# Substitutions in a minibinder against a Neorickettsia START domain protein

The target is the coenzyme Q-binding protein COQ10 START domain-containing protein from Neorickettsia.

Target sequence: MSGRYSYRDCKILPFSAYHAFAIVLDVVRYPEFIPWCEEIRIISKEEDTIRAEVMISFKGMRSSYISVIKFLPPTSEKGGRIEVRSTEGVFKHLYTLWEFYPQGSSSKVSFYIEYALRSRLINSMVRFMYNAAQKRIIEAFEQRCRTVVNSYESSQSDK

Starting minibinder: MKKRKKSIEEFKKEQEEELEFVLDFLRKSGGGDGDSEEEQVVIAVFMEFQLFEYLDVVADEEQ

In silico complex, binder last:
């Protein structure tokens, strides 16, 4: 029997909730930054729902699936959300929920994902690789913060 | 001295290396025939994780 897994995280981003929402919703641009995303084509678009075909290609593997995206844009007072579900066989347990909460000129973005994998060992590796990537990003972010602060202080001193 | 910022190209390369590592392990564990269905799910799951990490890349570029 396949195991079911879930993961959740959140972060504060230095741009508006609507900006974060727009980035996540703009699925046709995913090939620009996800190497194995070959193309995303919009099949239909309704007031609150997008159906899109996602085509992936990586190291001899090529596949496509339908993603159903339900969305509610954030406002200055209310949070927004994006729900993503796959409708195909092996992807039928893939579900992602995004929530976008205004915090002045910043935002809080919550991420939740559910999926099924047959191997517990593979899930452990997926989570390990994600945590390792997150650690590298945090370290890079800390270095950039020191660089930005030093730059800002030097610039203000000159004035 | 300026430190190099992570570009979108560096982000993409890091993500390719991570996915390749996981898929190589899966294929090795799968005994040659591969578990192409599980590979497809792993790739789709990684896409969602990468999108969440991409928001930090956007934040860095927009400063």
């Amino acid at each position: 029997m396949s195991g079911r897994y879930s993961y959740r995280d959140c972060k504060i981003l230095p741009f508006s909730a609507y900006h974060a929402f727009a980035i996540v919703l703009d699925v046709v641009r995913y090939p620009e930054f996800i190497p194995w995303c070959e193309e995303i084509r919009i099949i239909s678009k309704e007031e609150d729902t997008i159906r899109a075909e996602v085509m992936i290609s990586f190291k001899g593997m090529r596949s496509s699936y339908i993603s159903v995206i339900k969305f509610l844009p954030p406002t200055s007072e209310k949070g927004g959300r994006i729900e993503v579900r796959s409708t195909e066989g092996v992807f039928k347990h893939l579900y992602t929920l995004w929530e976008f909460y205004p915090q002045g000129s910043s935002s809080k973005v919550s991420f939740y994902i559910e999926y099924a994998l047959r191997s517990r060992l593979i899930n452990s590796m997926v989570r390990f690789m994600y945590n390792a990537a997150q650690k590298r990003i945090i370290e890079a972010f800390e270095q950039r913060c020191r660089t930005v602060v030093n730059s800002y202080e030097s610039s203000q001193s000159d004035k | 001295m300026k430190k190099r910022k992570k570009s979108i190209e560096e982000f993409k390369k890091e993500q390719e290396e991570e996915l390749e590592f996981v898929l190589d392990f899966l294929r090795k564990s799968g005994g040659g025939d591969g578990d192409s269905e599980e590979e497809q799910v792993v790739i789709a799951v990684f896409m969602e994780f990468q999108l969440f990490e991409y928001l930090d890349v956007v934040a860095d570029e927009e400063q």

All structures and binding outcomes here are predictions, with no experimental measurements behind them.

## Design 1

Binder E16 touches target P35 and F58, E53 hydrogen-bonds to target Y130, and Y54 rests against target I23 and F33. Would an E16->Q + E53->D + Y54->F variant lose grip?

Yes, its predicted grip loosens, and the starting design remains the incumbent. Q16 and D53 keep their partners, but F54 loses target I23 and binder Q40 loses target F91. Reduced packing may be the cause, though no single substitution can be blamed.

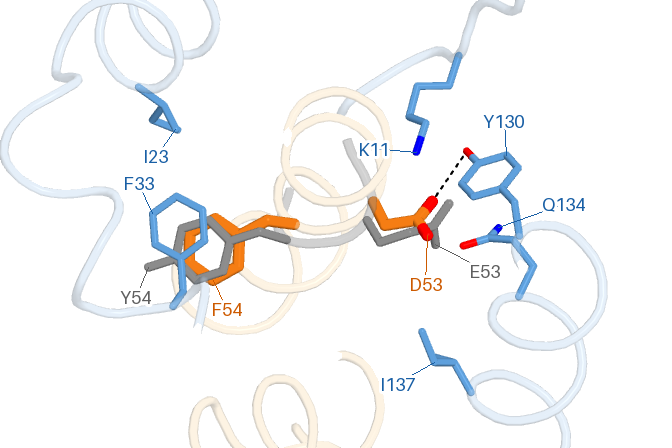
E53->D and Y54->F near target I23, F33 and Y130, with old side chains gray, new ones orange and target residues blue. Only one of the repeated predictions is pictured each time, with dashes for its possible hydrogen bonds; only those that persist from model to model count as bonds in the text.

## Design 2

Binder F52 lies against target D9, C10, K11, W98 and F111, with a backbone hydrogen bond to K11. Does F52->L improve recognition?

No; predicted recognition is unaffected, and F52 stays. Leucine loses C10 and the hydrogen bond, but perhaps preserves enough hydrophobic contact with W98 and F111.

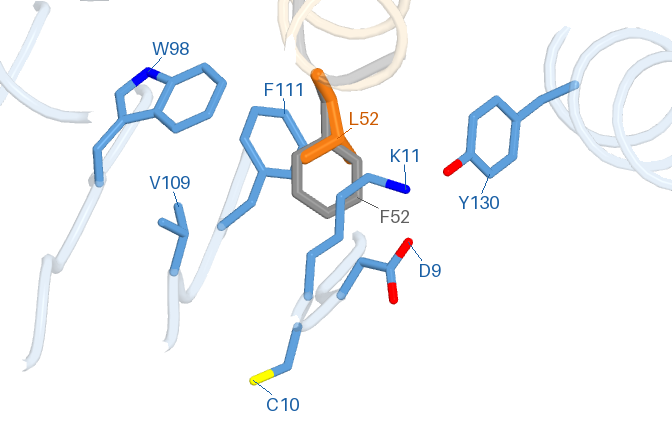
F52->L among target D9, K11, W98 and F111.

## Design 3

Binder D60, late in the second helix, has no lasting target partner. Does D60->S leave binding intact?

Yes, modelled binding is essentially untouched, and the incumbent stands. Serine also finds no partner, suggesting this side chain contributes little.

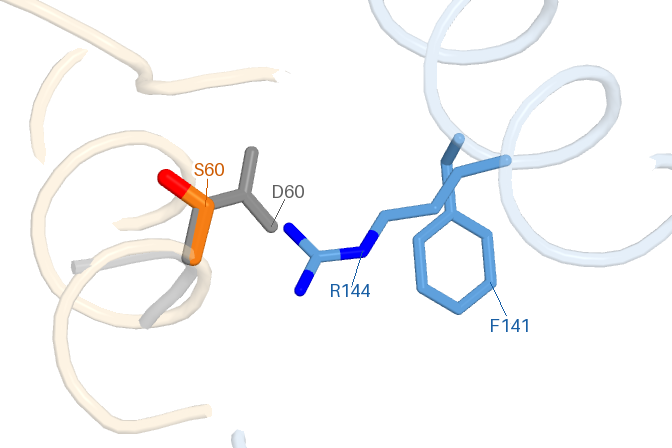
D60->S with target F141 and R144.

## Design 4

Binder F11 grazes target F33, K12 meets target F33 and P35, and A59 meets target P14 and F15. Would F11->L + K12->E + A59->F cost the binder its grip?

Yes, the computed grip loosens greatly, and all three are discarded. E12 and F59 keep their neighbours, while L11 loses contact. Binder R27, F49 and Y54 lose links to target K59, I113 and I23, respectively. Charge reversal or added bulk might shift the helices, but the effects cannot be separated.

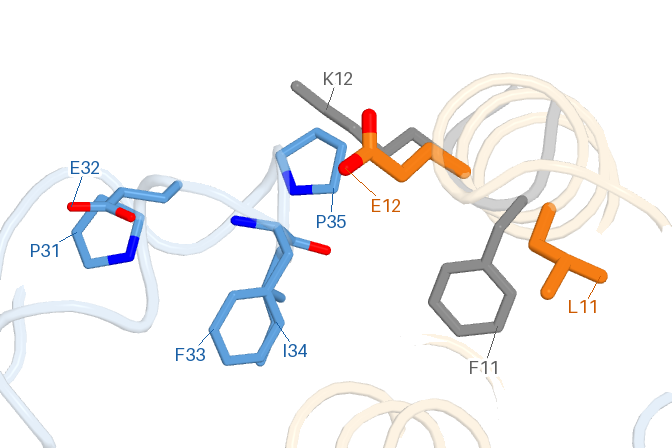
F11->L and K12->E near target E32, F33 and P35.

## Design 5

Binder E37 touches target V90 and forms a salt bridge with target R118. Does E37->R confer better recognition?

No; modelled recognition is about the same, and E37 stays. Arginine keeps V90 but puts a positive charge beside R118. The original bridge therefore seems dispensable.

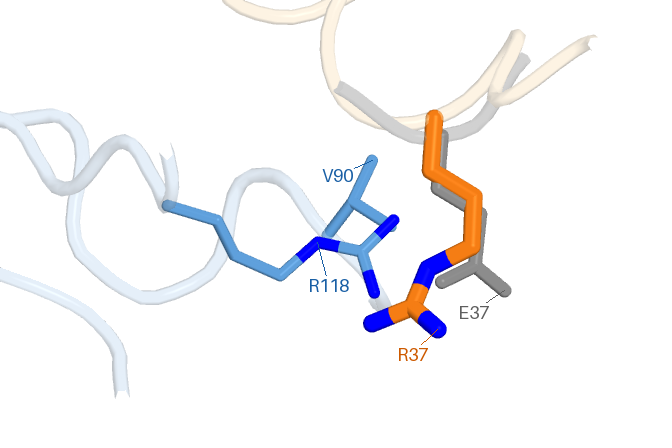
E37->R beside target V90 and R118.

## Design 6

In the first helix, binder F21 leans on target M125 and M129. Does binding survive F21->W?

Yes, predicted binding hardly changes, and the incumbent holds. Tryptophan meets the same methionines, so its larger ring apparently adds little.

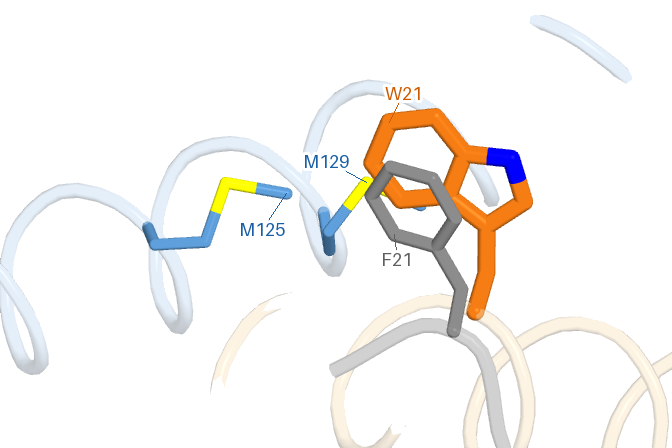
F21->W beside target M125 and M129.

## Design 7

Binder M47 sits among target I34, C37 and V54. Would an M47->E variant lose grip?

No, its expected grip is similar, and M47 stays. Glutamate keeps only I34 and adds a hydrogen bond to target Y65, which may offset the cost of placing a charge in hydrophobic surroundings.

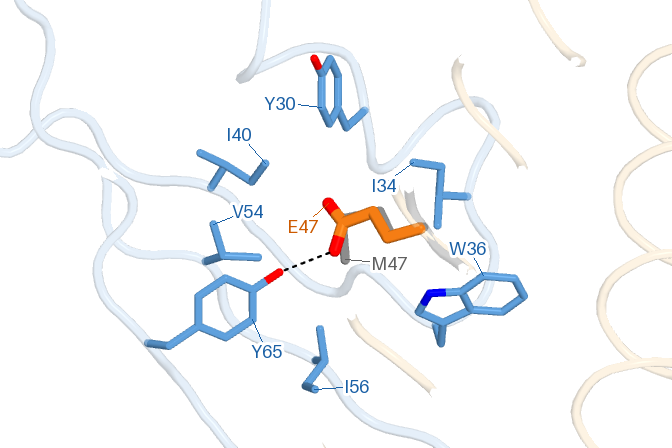
M47->E among target I34, V54 and Y65.

## Design 8

Binder E20 touches target F58 and forms a salt bridge with K59. Binder F46 meets target W36 and V126, and Y54 meets target I23 and F33. Does E20->D + F46->V + Y54->F improve recognition?

No; computed recognition is level, and none is kept. These contacts all survive, and V46 adds target Y130, so preserving charge and hydrophobic character may suffice. Y54->F, also part of design 1, is tolerated in this combination.

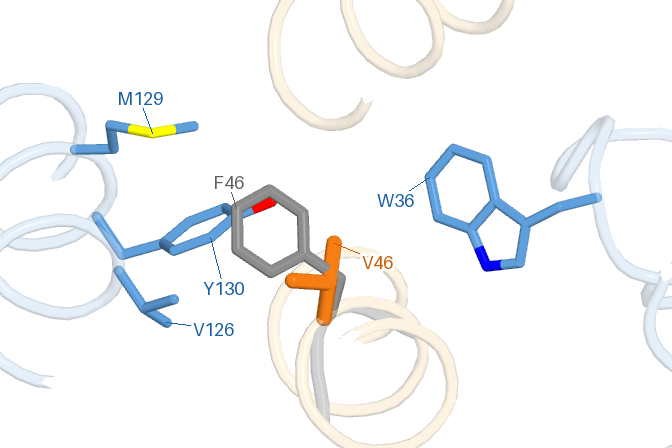
F46->V near target W36, V126 and Y130.

## Design 9

Binder E14, in the first helix, makes no persistent contact with the target. Does E14->R leave binding intact?

Yes, and predicted binding improves, making this the new incumbent. R14 lies near target R136, a like-charge pairing that does not explain the gain. The benefit may be indirect: binder Q15 gains target P35 and a hydrogen bond to the target's F33 backbone, and binder M47 reaches target W36, although other hydrophobic contacts disappear.

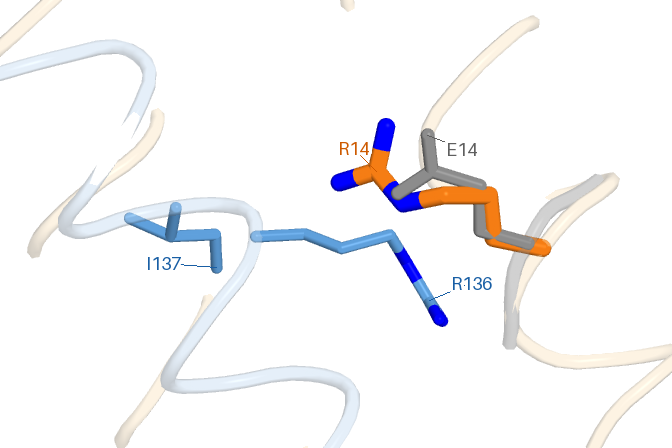
E14->R near target R136 and I137.

## Design 10

Binder S29 has no regular partner, V45 touches target Y115, and F52 occupies its site by target K11, W98 and F111. Would an S29->A + V45->L + F52->R variant lose grip?

Yes, its modelled grip loosens, and the incumbent stays. A29 remains free, L45 adds target I113 and V126, and R52 forms a salt bridge with target D9 but loses C10 and the backbone bond to K11. This design alone cannot assign the blame.

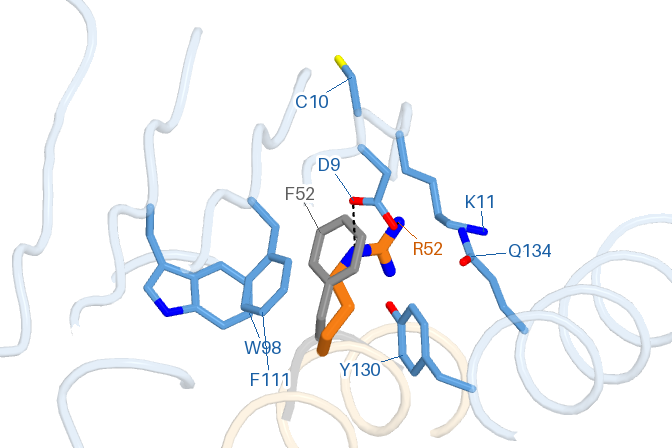
F52->R among target D9, K11, W98 and F111.

## Design 11

The incumbent's F52 spans target D9 to K11 and the rings of W98 and F111. Does F52->R alone improve recognition?

No, predicted recognition worsens, and F52 stays. Arginine again bridges to D9 and loses C10 and the backbone bond. Leucine lost those without penalty, so the likelier problem is positive charge near K11 in a partly hydrophobic site. This substitution could account for design 10.

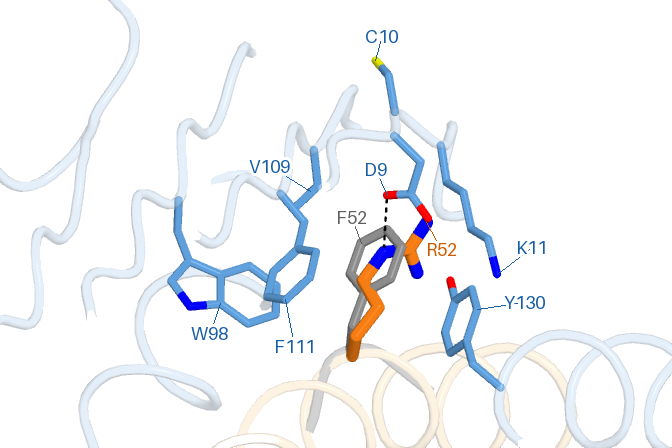
F52->R with target D9, C10, K11 and W98.

## Design 12

Binder R27 only brushes target F58, K59 and M61. Does R27->K preserve binding?

Yes, computed binding is essentially untouched, and R27 stays. Lysine makes no lasting contact, suggesting those glancing interactions matter little.

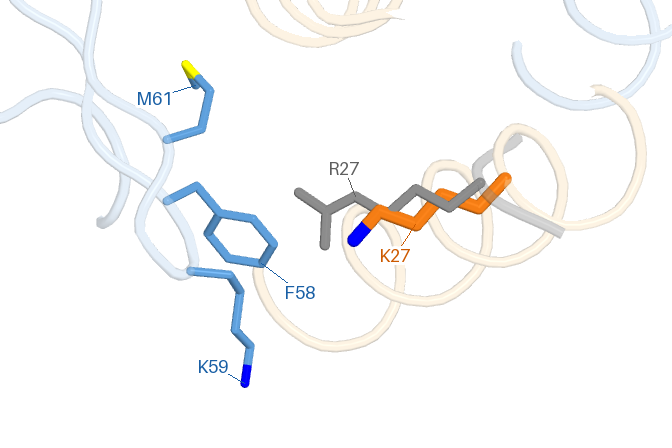
R27->K near target F58, K59 and M61.

## Design 13

Binder E16 rests against target P35 and F58. Would E16->M weaken the grip?

No, the predicted grip stays the same, as does the incumbent. Methionine meets the same pair, perhaps offering little beyond what glutamate's carbon chain already supplies.

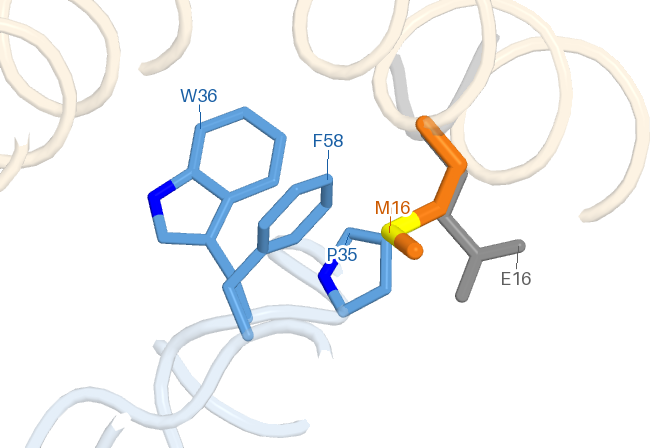
E16->M near target P35, W36 and F58.

## Design 14

Binder L51 nestles among the target aromatics Y30, F33 and W98. Does L51->M confer improved recognition?

No; modelled recognition is unaffected, and the substitution is dropped. Methionine also reaches target I23 and V24, but the cost of ordering its flexible chain may cancel the benefit.

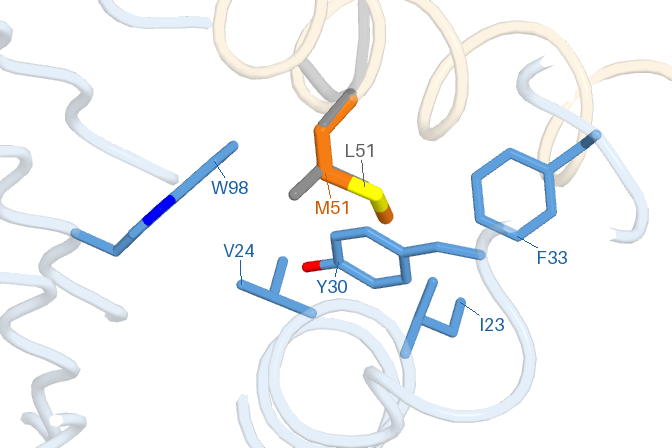
L51->M among target I23, V24, Y30, F33 and W98.

## Design 15

Binder V22 faces M125 and M129 on a target helix. Does V22->L leave binding intact?

Yes, and it improves predicted binding, so L22 joins R14 in the incumbent. Leucine touches target M125 and V126, while binder M47 gains target I56. The longer side chain plausibly fills the space between the helices better.

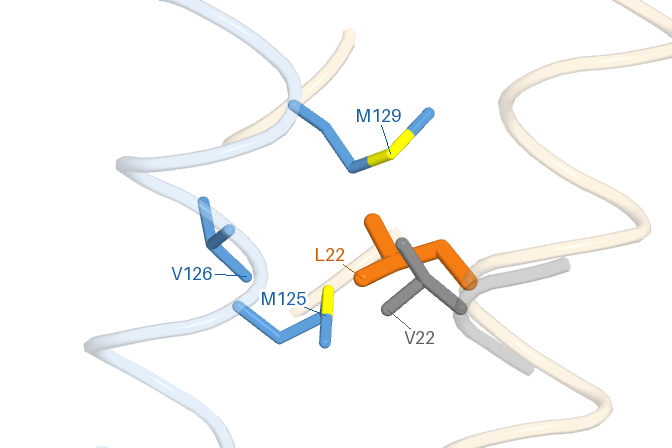
V22->L facing target M125, V126 and M129.

## Design 16

Binder F52 still contacts target D9, C10, K11, W98 and F111. Would an F52->M variant lose grip?

No, its computed grip is unchanged, and F52 stays. Methionine keeps those neighbours and adds target Y130, though the backbone bond goes. As with leucine, an uncharged hydrophobic chain seems sufficient.

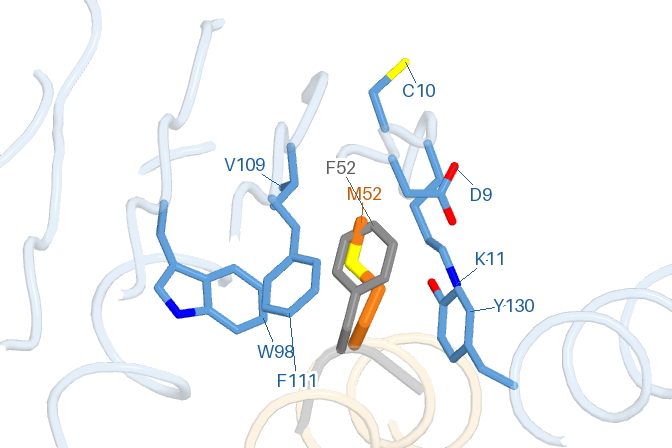
F52->M among target K11, W98, F111 and Y130.

## Design 17

Binder Q40 hydrogen-bonds to target S63 and touches target M61 and F91. Does Q40->L improve recognition?

No; predicted recognition is about equal, and Q40 stays. Leucine keeps these neighbours and adds target Y65, so extra packing may balance the lost hydrogen bond.

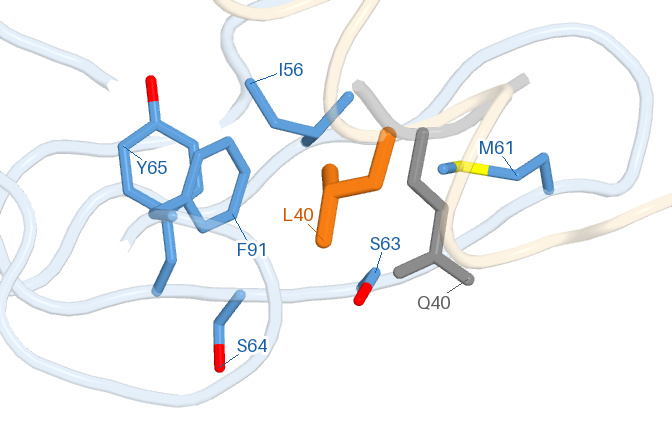
Q40->L among target M61, S63, Y65 and F91.

## Design 18

Binder G30 has no stable contact, Q50 touches target W36, and L51 meets target Y30, F33 and W98. Does binding withstand G30->N + Q50->T + L51->V?

Yes, and modelled binding improves, so all three enter the incumbent. N30 stays free, T50 adds target I34, and V51 keeps its aromatic neighbours. Compact, branched side chains may fit this patch better, but no substitution can be credited individually.

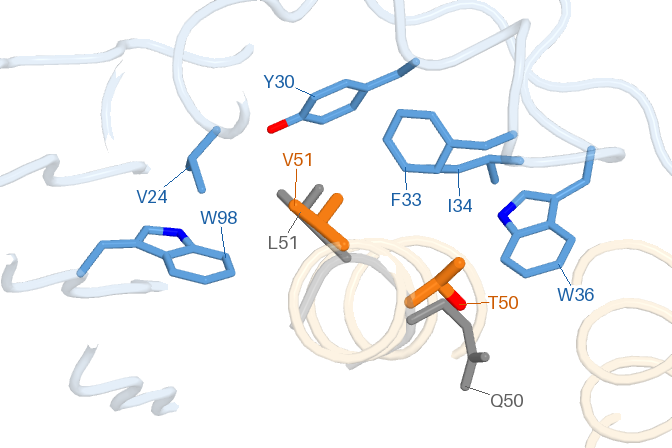
Q50->T and L51->V near target Y30, F33, I34, W36 and W98.

## Design 19

Binder Q40 bonds to target S63 and touches F91; binder E48 meets target T96, F111 and I113; and F52 lies by target K11, W98 and F111. Would a Q40->L + E48->Y + F52->R variant lose grip?

No, its predicted grip is similar, and the incumbent stands. L40 touches target M61, S63 and F91. Y48 hydrogen-bonds to target Y65 and gains V84 and L94, while R52 again bridges to target D9 beside K11. Tyrosine's contacts may offset arginine's earlier penalty, but Y48 is never tested alone and the incumbent has changed.

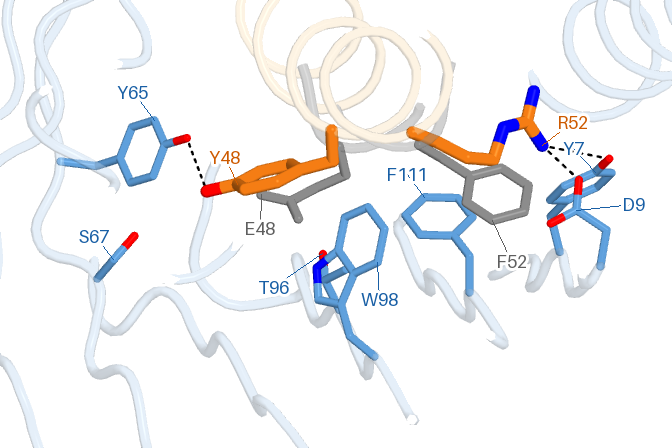
E48->Y and F52->R near target D9, Y65, W98 and F111.

## What this target wants from a binder

The best overall is design 18, carrying E14->R + V22->L + G30->N + Q50->T + L51->V. It is predicted to bind far better than the start, with a confidently modelled interface.

Final sequence: MKKRKKSIEEFKKRQEEELEFLLDFLRKSNGGDGDSEEEQVVIAVFMEFTVFEYLDVVADEEQ

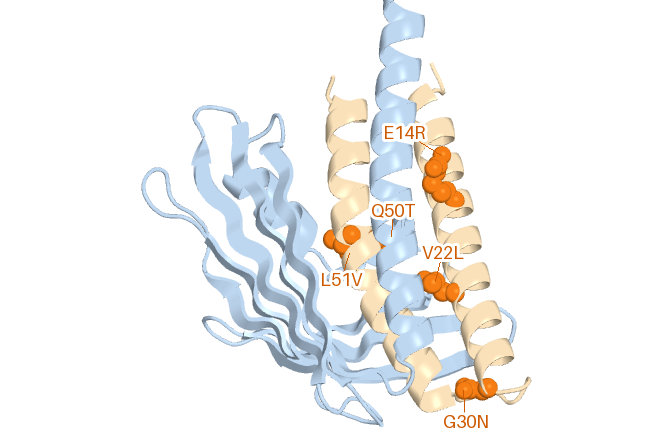
The final complex, with the target pale blue, the binder pale orange and substituted side chains as orange spheres.

The predictions favor a largely hydrophobic second helix. Binder I43, F46 and T50 gather around target W36, V45 and F49 meet target I113, and V51, Y54, L55 and V58 cover the region around target I23 and F33. Compact residues at binder positions 50 and 51 do well together, alongside N30, while position 52 accepts phenylalanine, leucine or methionine.

On the first helix, binder L19 and L23 cover target F58, and the predictions favor leucine at 22, against target M125, and arginine at 14, for unclear reasons. Binder D35 and E37 pair with target R118, and D56 with target K11, although E37 tolerates charge reversal.

The predictions argue against arginine alone at binder position 52, against E16->Q + E53->D + Y54->F, and especially against F11->L + K12->E + A59->F. They give no reward for simply enlarging the ring at 21 or making 16 or 40 hydrophobic.